# Mutating a nanobody against a bacterial calcium-binding protein

The target is a calcium-binding protein from Gammaproteobacteria incertae sedis, possibly a single domain of it.

Target sequence: MAAKFTAKYLDKLIEAATTDAYIESEQVSGFFSLIEDNLVVPFKTRVLGQLVTVTGIDITESDQIVAICTFGKTAQAIPVLDLPMSAPFPEGAEWVAAYRRWCGS

Starting nanobody, numbered sequentially rather than by an antibody scheme: QVQLQESGGGLVQAGGSLRLSCAASGNTSSINSVGWYRQAPGKEREFVAGILFGVINYADSVKGRFTISRDNAKNTVYLQMNSLKPEDTAVYYCAALDSARSAMYWGQGTQVTVSS

Backbone model:
């Protein structure tokens, strides 16, 4: 995924997403709330080279943030961290980048 | 849990060929989509070839030279690379999508080096 944002900026977003969260599941929920609120859907991306449309964001029972990707009649949940995001970025993409930095820090 | 292991990389002269393999092991029954990515030093990882629910795609830079294929009986994905160029030099990564678990798995990579 191409980096668009500075580490300093992303660290501020991480702090905002994890404020008052004491355990990992609460911290993931904080990221999910900010991604859900700010990432504008629909937007297009590519998965294994195929053009798909992201139509929504969800969280699984195992605390995995997933994107709902559609093409034709197929809909598939894919972990948001495995979703390639490149320019032009959808509005709110900074929160996915912050989540990625937090997971990989 | 699925593990992916790439093999077949190495050093080859420009114009040559290599065949990469990616063996999947573990709980593979719901893997329905596979692909190859590559990363050259100092560059971001880029898509090479993929099969998403049976639909095959190639990056423009490799069309006509590379062929992706899959042997479901062996749980193995192949990348046949012909007419290799120095710009194909990279670490090649295998990827697999497990649709039932909504999970993507990645191999550790195999080095391909194309000398002029």
């Amino acid at each position: 995924m191409a980096a668009k944002f500075t580490a300093k900026y992303l660290d501020k977003l991480i702090e905002a997403a994890t404020t008052d969260a004491y355990i990992e599941s609460e911290q993931v929920s904080g990221f999910f709330s900010l991604i859900e609120d700010n990432l504008v859907v629909p937007f297009k991306t590519r998965v294994l080279g195929q053009l798909v449309t992201v139509t929504g964001i969800d969280i699984t029972e195992s605390d995995q943030i997933v994107a709902i990707c559609t093409f034709g009649k197929t809909a598939q949940a894919i972990p948001v961290l495995d979703l390639p995001m490149s320019a032009p970025f959808p509005e709110g993409a900074e929160w996915v980048a912050a989540y990625r930095r937090w997971c990989g820090s | 849990q699925v593990q992916l292991q790439e093999s077949g990389g190495g050093l080859v002269q420009a114009g040559g060929s290599l065949r990469l393999s990616c063996a999947a092991s573990g709980n593979t029954s719901s893997i329905n989509s596979v692909g190859w990515y590559r990363q050259a030093p100092g560059k971001e990882r880029e898509f090479v070839a993929g099969i998403l629910f049976g639909v095959i795609n190639y990056a423009d830079s490799v069309k006509g030279r590379f062929t992706i294929s899959r042997d479901n009986a062996k749980n193995t994905v192949y990348l046949q690379m012909n007419s290799l160029k120095p710009e194909d030099t990279a670490v090649y990564y295998c990827a697999a999508l497990d649709s039932a678990r909504s999970a993507m798995y990645w191999g550790q990579g195999t080095q391909v080096t194309v000398s002029s």

Every structure here, and every gain, loss or lack of change in binding, is a computed estimate rather than a measurement.

## Round 1: L52V/S102D

With L52V/S102D, predicted binding is weaker than for the starting design, which stays. In CDR2, L52 lies against target V47, L48, Q50 and F71, and the shorter valine no longer reaches V47. In CDR3, aspartate rests on target A77 as serine did, adding charge without a new partner. The backbone of binder S99 also loses its hydrogen bond to target Q76.

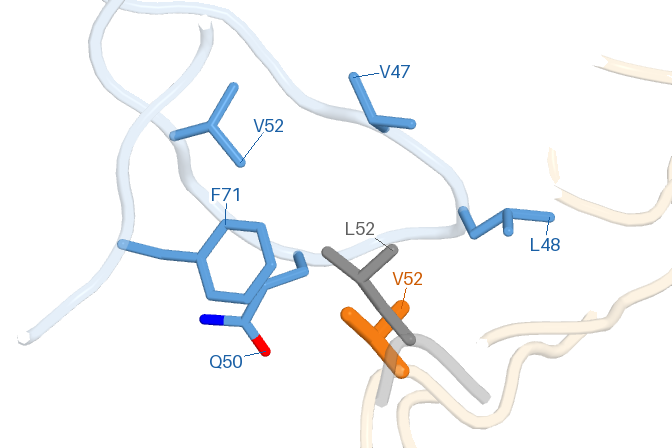
L52V near target V47, L48, Q50 and F71, with the old side chain gray, the new one orange and target residues blue. Each close-up shows one of several predicted models, with close polar atoms joined by dashes; the text counts only contacts that most of the models share.

## Round 2: V34A/L52F

V34A/L52F comes out ahead in the prediction and becomes the best design so far. Phenylalanine keeps the leucine's contacts and extends to the target's V52, plausibly covering this largely hydrophobic patch more fully. Position 34 in CDR1 only grazes target L48 before and after, though its contribution cannot be separated out.

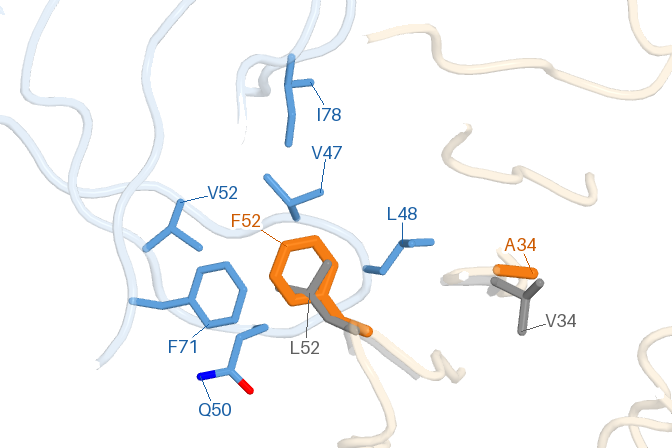
L52F and V34A with target V47, L48, Q50, V52 and F71.

## Round 3: A95R/S102P/A103T

Predicted affinity rises with A95R/S102P/A103T, and all three CDR3 mutations are carried forward. Where A95 hardly reached target L48, arginine lies against it, forms a salt bridge with target D82 and hydrogen-bonds to the D82 backbone. Its long aliphatic stem and charged tip suit a leucine beside an acid.

P102 keeps the contact with target A77, adds P79 and makes a backbone hydrogen bond to Q64, while T103 stays peripheral. Binder M104 gains a backbone hydrogen bond to target D82 as binder W106 loses its bond to that residue.

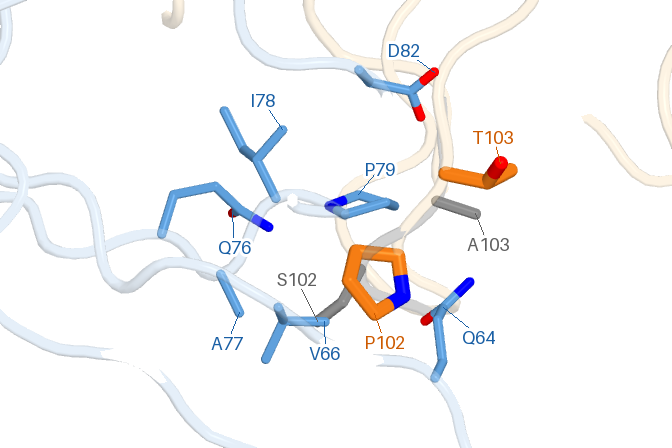
S102P and A103T with target Q64, A77, P79 and D82.

## Round 4: F52P/L97I

The F52P/L97I variant is expected to be a much weaker binder and is dropped. Proline retains target L48 and Q50 but gives up V47, V52 and F71, probably because its small ring cannot span the patch. In CDR3, position 97 shifts from target Q76 to L48, while binder M104 loses target V47 and L48.

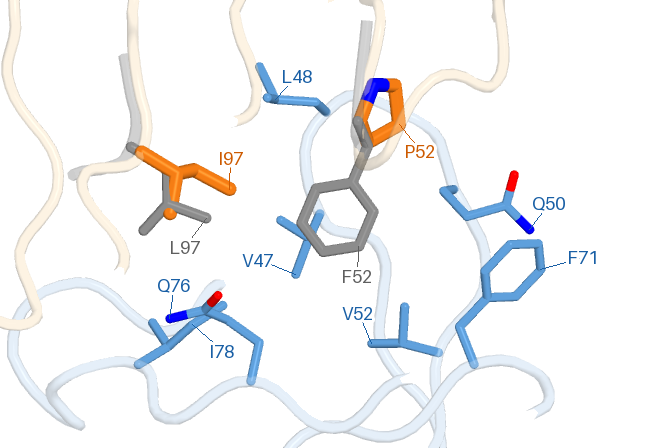
F52P and L97I with target V47, L48, Q50, F71 and Q76.

## Round 5: A34G/G50K

A34G/G50K is far less likely to bind, by the model, and is discarded. Both original residues sit at the fringe of target L48. The variant has no reliable modelled placement, so its contacts are unknown. A long, charged lysine replacing glycine in CDR2 may crowd that leucine, or the new glycine may loosen CDR1.

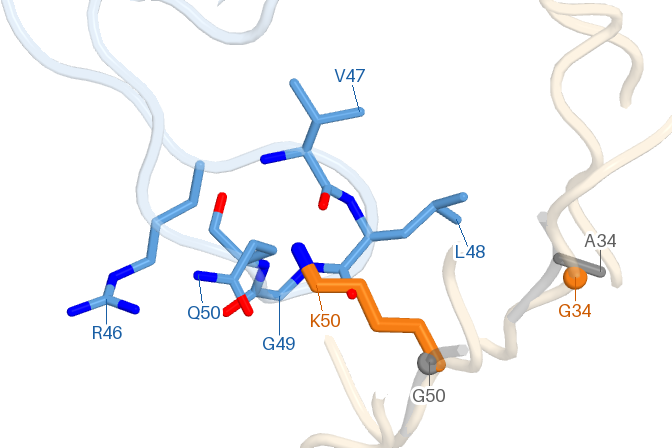
G50K and A34G, overlaid on the earlier design's pose, near target V47, L48 and G49.

## Round 6: F52I/F53N

Predicted affinity falls with F52I/F53N, so the round 3 design stands. Isoleucine holds most of the phenylalanine's contacts but misses the target's V52. Next door in CDR2, F53 lay against target T74 and Q76, whereas asparagine only hydrogen-bonds to T74. That bond may be poor compensation for the lost nonpolar surface.

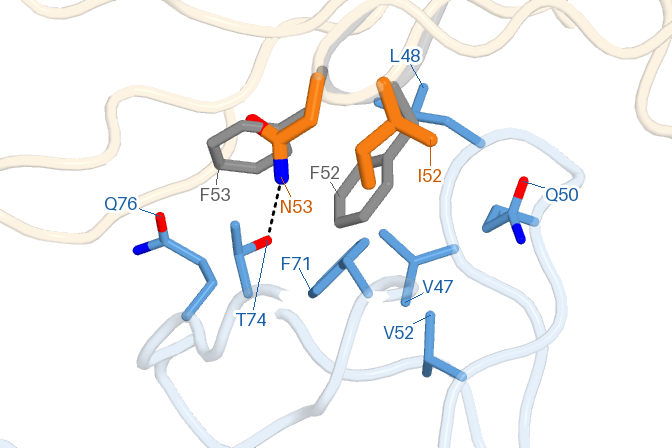
F52I and F53N with target V47, V52, F71, T74 and Q76.

## Round 7: A34V/R95A

A34V/R95A, which restores two starting residues, comes out behind in the prediction and is not kept. Alanine cannot bond to target D82 and scarcely reaches L48, and binder P102 also loses target Q64 and P79. Since position 34 remains marginal, removing the arginine is the likelier cause.

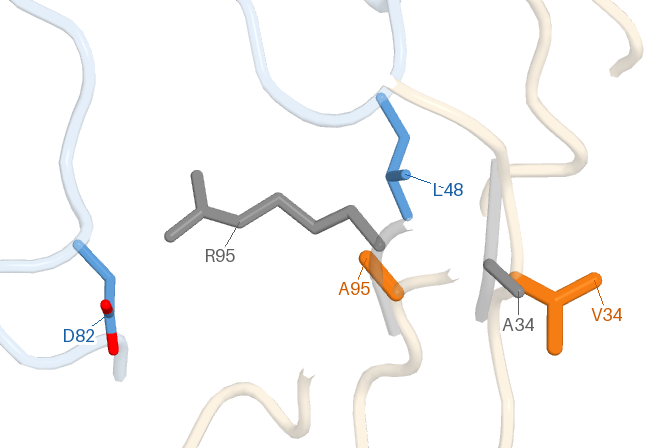
R95A and A34V with target L48 and D82.

## Round 8: S33G/P102Q

With S33G/P102Q, predicted binding is about the same, and the best design so far is unchanged. Position 33 in CDR1 only brushes target L48 either way. Glutamine keeps target A77 but loses proline's contacts with Q64 and P79. Gains elsewhere, including binder L97 against target I78, may offset this, so proline does not look indispensable.

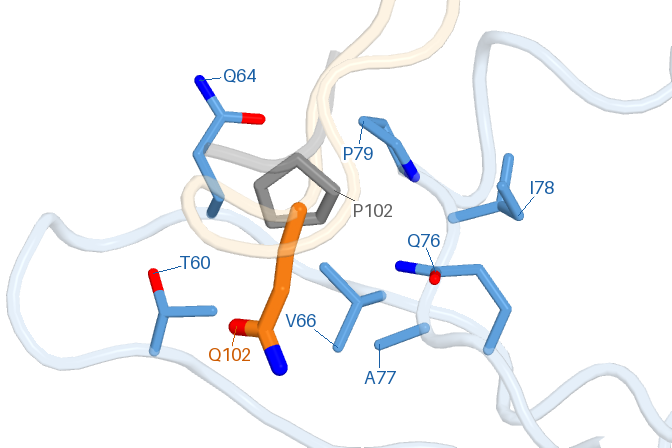
P102Q with target Q64, A77 and P79.

## Round 9: A34M/F53I

The A34M/F53I variant is expected to be a stronger binder and becomes the best design so far. Isoleucine keeps target T74 and Q76 and adds F71, suggesting that a branched aliphatic side chain fits well against these strands. Binder F52 exchanges the target's V52 for I78. M34 still only skims target L48, so the contacts do not reveal any part it plays.

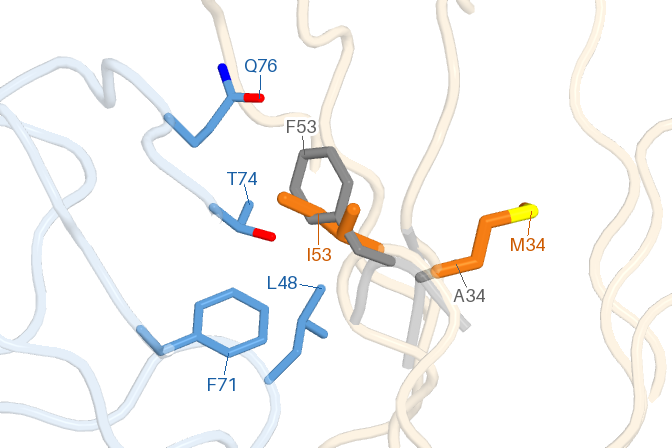
F53I and A34M with target L48, F71, T74 and Q76.

## Round 10: N32T/G35S

Predicted affinity falls sharply with N32T/G35S, and both CDR1 mutations are dropped. Binder N32 was only just in contact with target Q76, and G35 with target L48. The variant cannot be placed with confidence, and such light contacts do not explain why. Perhaps position 35 has no room for a side chain.

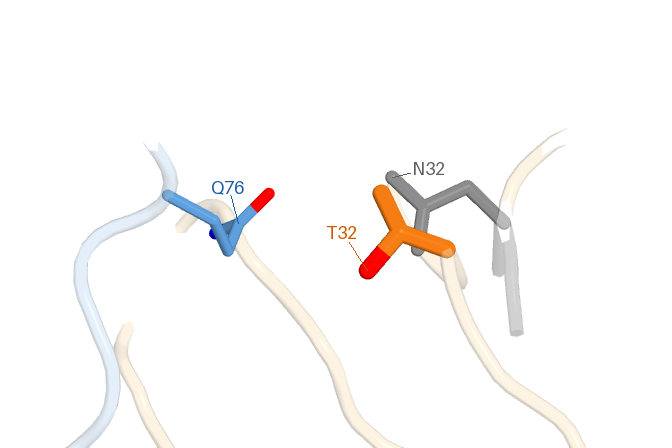
N32T, overlaid on the earlier design's pose, beside target Q76.

## Round 11: G35L/N57T/R95V

G35L/N57T/R95V comes out far behind in the prediction and is set aside. In CDR2, N57 had rested on target G49 and hydrogen-bonded to Q50, while R95 paired with target D82. Valine cannot form that salt bridge, and leucine adds bulk where G35 bordered target L48. With no dependable model of the complex, the loss cannot be assigned to one mutation.

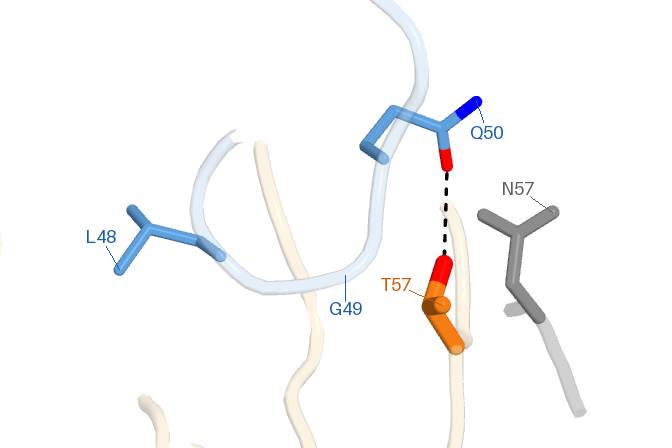
N57T with target L48, G49 and Q50.

## Round 12: G35N/F52L/L97R

For G35N/F52L/L97R, predicted binding is much weaker, so the round 9 design remains. The variant has no trustworthy pose. Arginine introduces charge where L97 met target Q76, and leucine shrinks the side chain that spanned target V47 to I78. This is also another large loss in a variant that replaces G35, consistent with tight space near target L48.

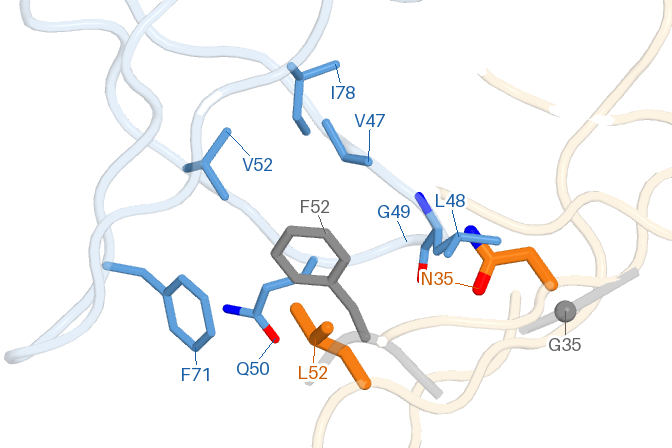
F52L and G35N, overlaid on the earlier design's pose, near target V47, L48, F71 and I78.

## Round 13: F52L/S99N

F52L/S99N leaves predicted affinity essentially level and is not adopted. Leucine keeps target V47, L48, Q50 and F71, losing only I78. In CDR3, N99 hydrogen-bonds to target Q76, as the S99 backbone did, and binder N32 gains a bond there too. Leucine thus seems tolerable at 52, which points to the other mutations as the trouble in round 12.

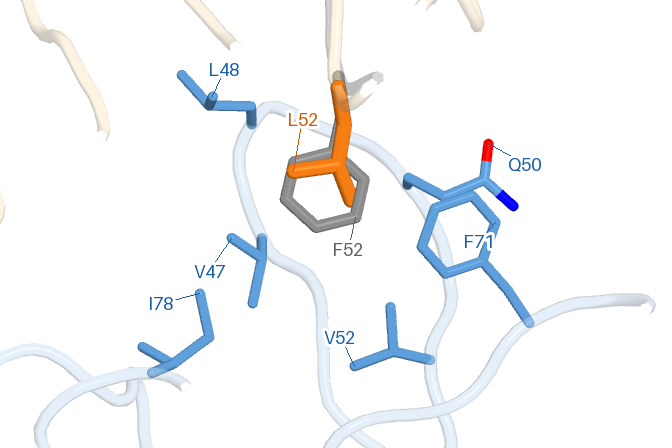
F52L with target V47, L48, Q50, F71 and I78.

## Round 14: F52Y/I53V

By the model, F52Y/I53V is much less likely to bind, and it is discarded. Tyrosine keeps most of phenylalanine's contacts, trading target I78 for V52, though its hydroxyl may be costly to bury. Valine loses target F71 and T74 and hardly meets Q76, suggesting that it is too short. Binder R95 also leaves target L48, and the S99 backbone bond to target Q76 disappears.

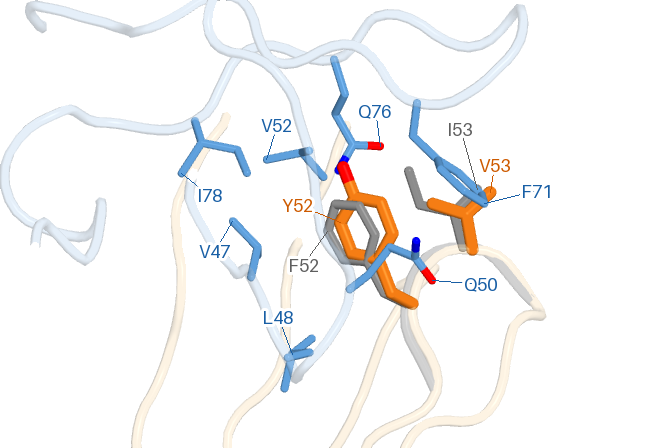
F52Y and I53V with target V47, V52, F71, Q76 and I78.

## Round 15: G50S/N57G

Predicted binding is far weaker with G50S/N57G, which is not carried forward. The model finds no convincing arrangement for the complex. Glycine removes the side chain that met target G49 and Q50, and serine adds one close to target L48. Either could disturb the fit of CDR2 around this target loop.

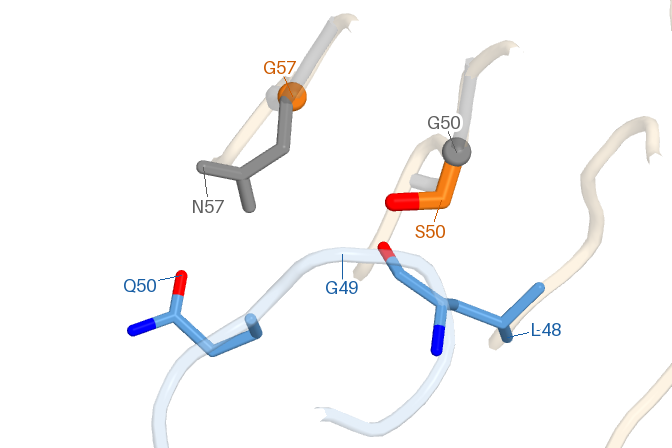
N57G and G50S, overlaid on the earlier design's pose, near target L48, G49 and Q50.

## Round 16: R95A/P102S

With R95A/P102S, predicted affinity drops steeply, and the best design so far stays. Alanine forfeits the salt bridge to target D82 and most contact with L48. Serine keeps target A77 but loses proline's contacts with Q64, V66 and P79, while binder I53 comes away from target T74 and Q76. Alongside rounds 7 and 8, this suggests that the arginine matters more than the proline.

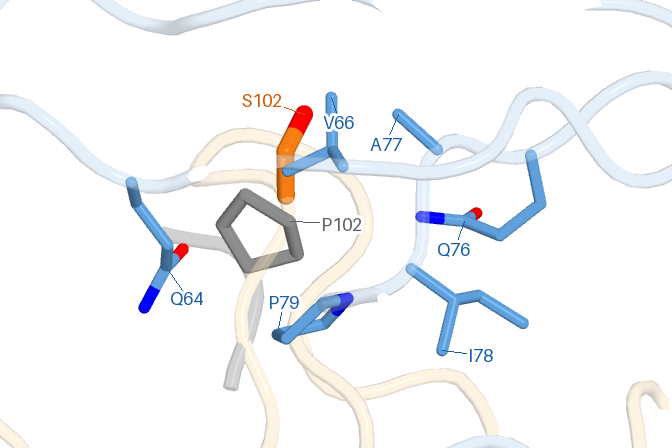
P102S with target Q64, V66, A77 and P79.

## The final design

The best design overall comes from round 9 and carries V34M/L52F/F53I/A95R/S102P/A103T relative to the start. It is expected to be a much stronger binder, and its interface is modelled with confidence.

Final sequence: QVQLQESGGGLVQAGGSLRLSCAASGNTSSINSMGWYRQAPGKEREFVAGIFIGVINYADSVKGRFTISRDNAKNTVYLQMNSLKPEDTAVYYCRALDSARPTMYWGQGTQVTVSS

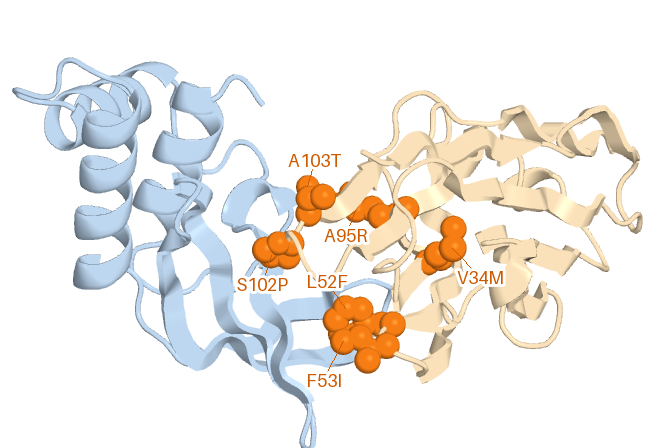
The final complex, with the target pale blue, the binder pale orange and side chains that differ from the start as orange spheres.

## What the target wants from a binder

The predictions favor enclosing the target's loop residue L48 with binder Y37, F47, F52, R95 and M104. Framework residue Y37 also hydrogen-bonds to the L48 backbone, and binder N57 meets the adjoining target G49 and Q50.

In CDR2, they favor a sizeable hydrophobic residue at 52, phenylalanine or leucine, and isoleucine at 53 against target F71, T74 and Q76. In CDR3, they favor arginine at 95 to pair with target D82, with L97 and a hydrogen bond from position 99 at target Q76. Proline at 102 fits against target Q64, V66, A77 and P79, although a glutamine variant does about as well.

The predictions argue against replacing G35, G50, N57 or R95, against valine, proline, isoleucine or tyrosine at 52, and against asparagine or valine at 53. Each was changed alongside other mutations, so these preferences are inferences from the overall pattern.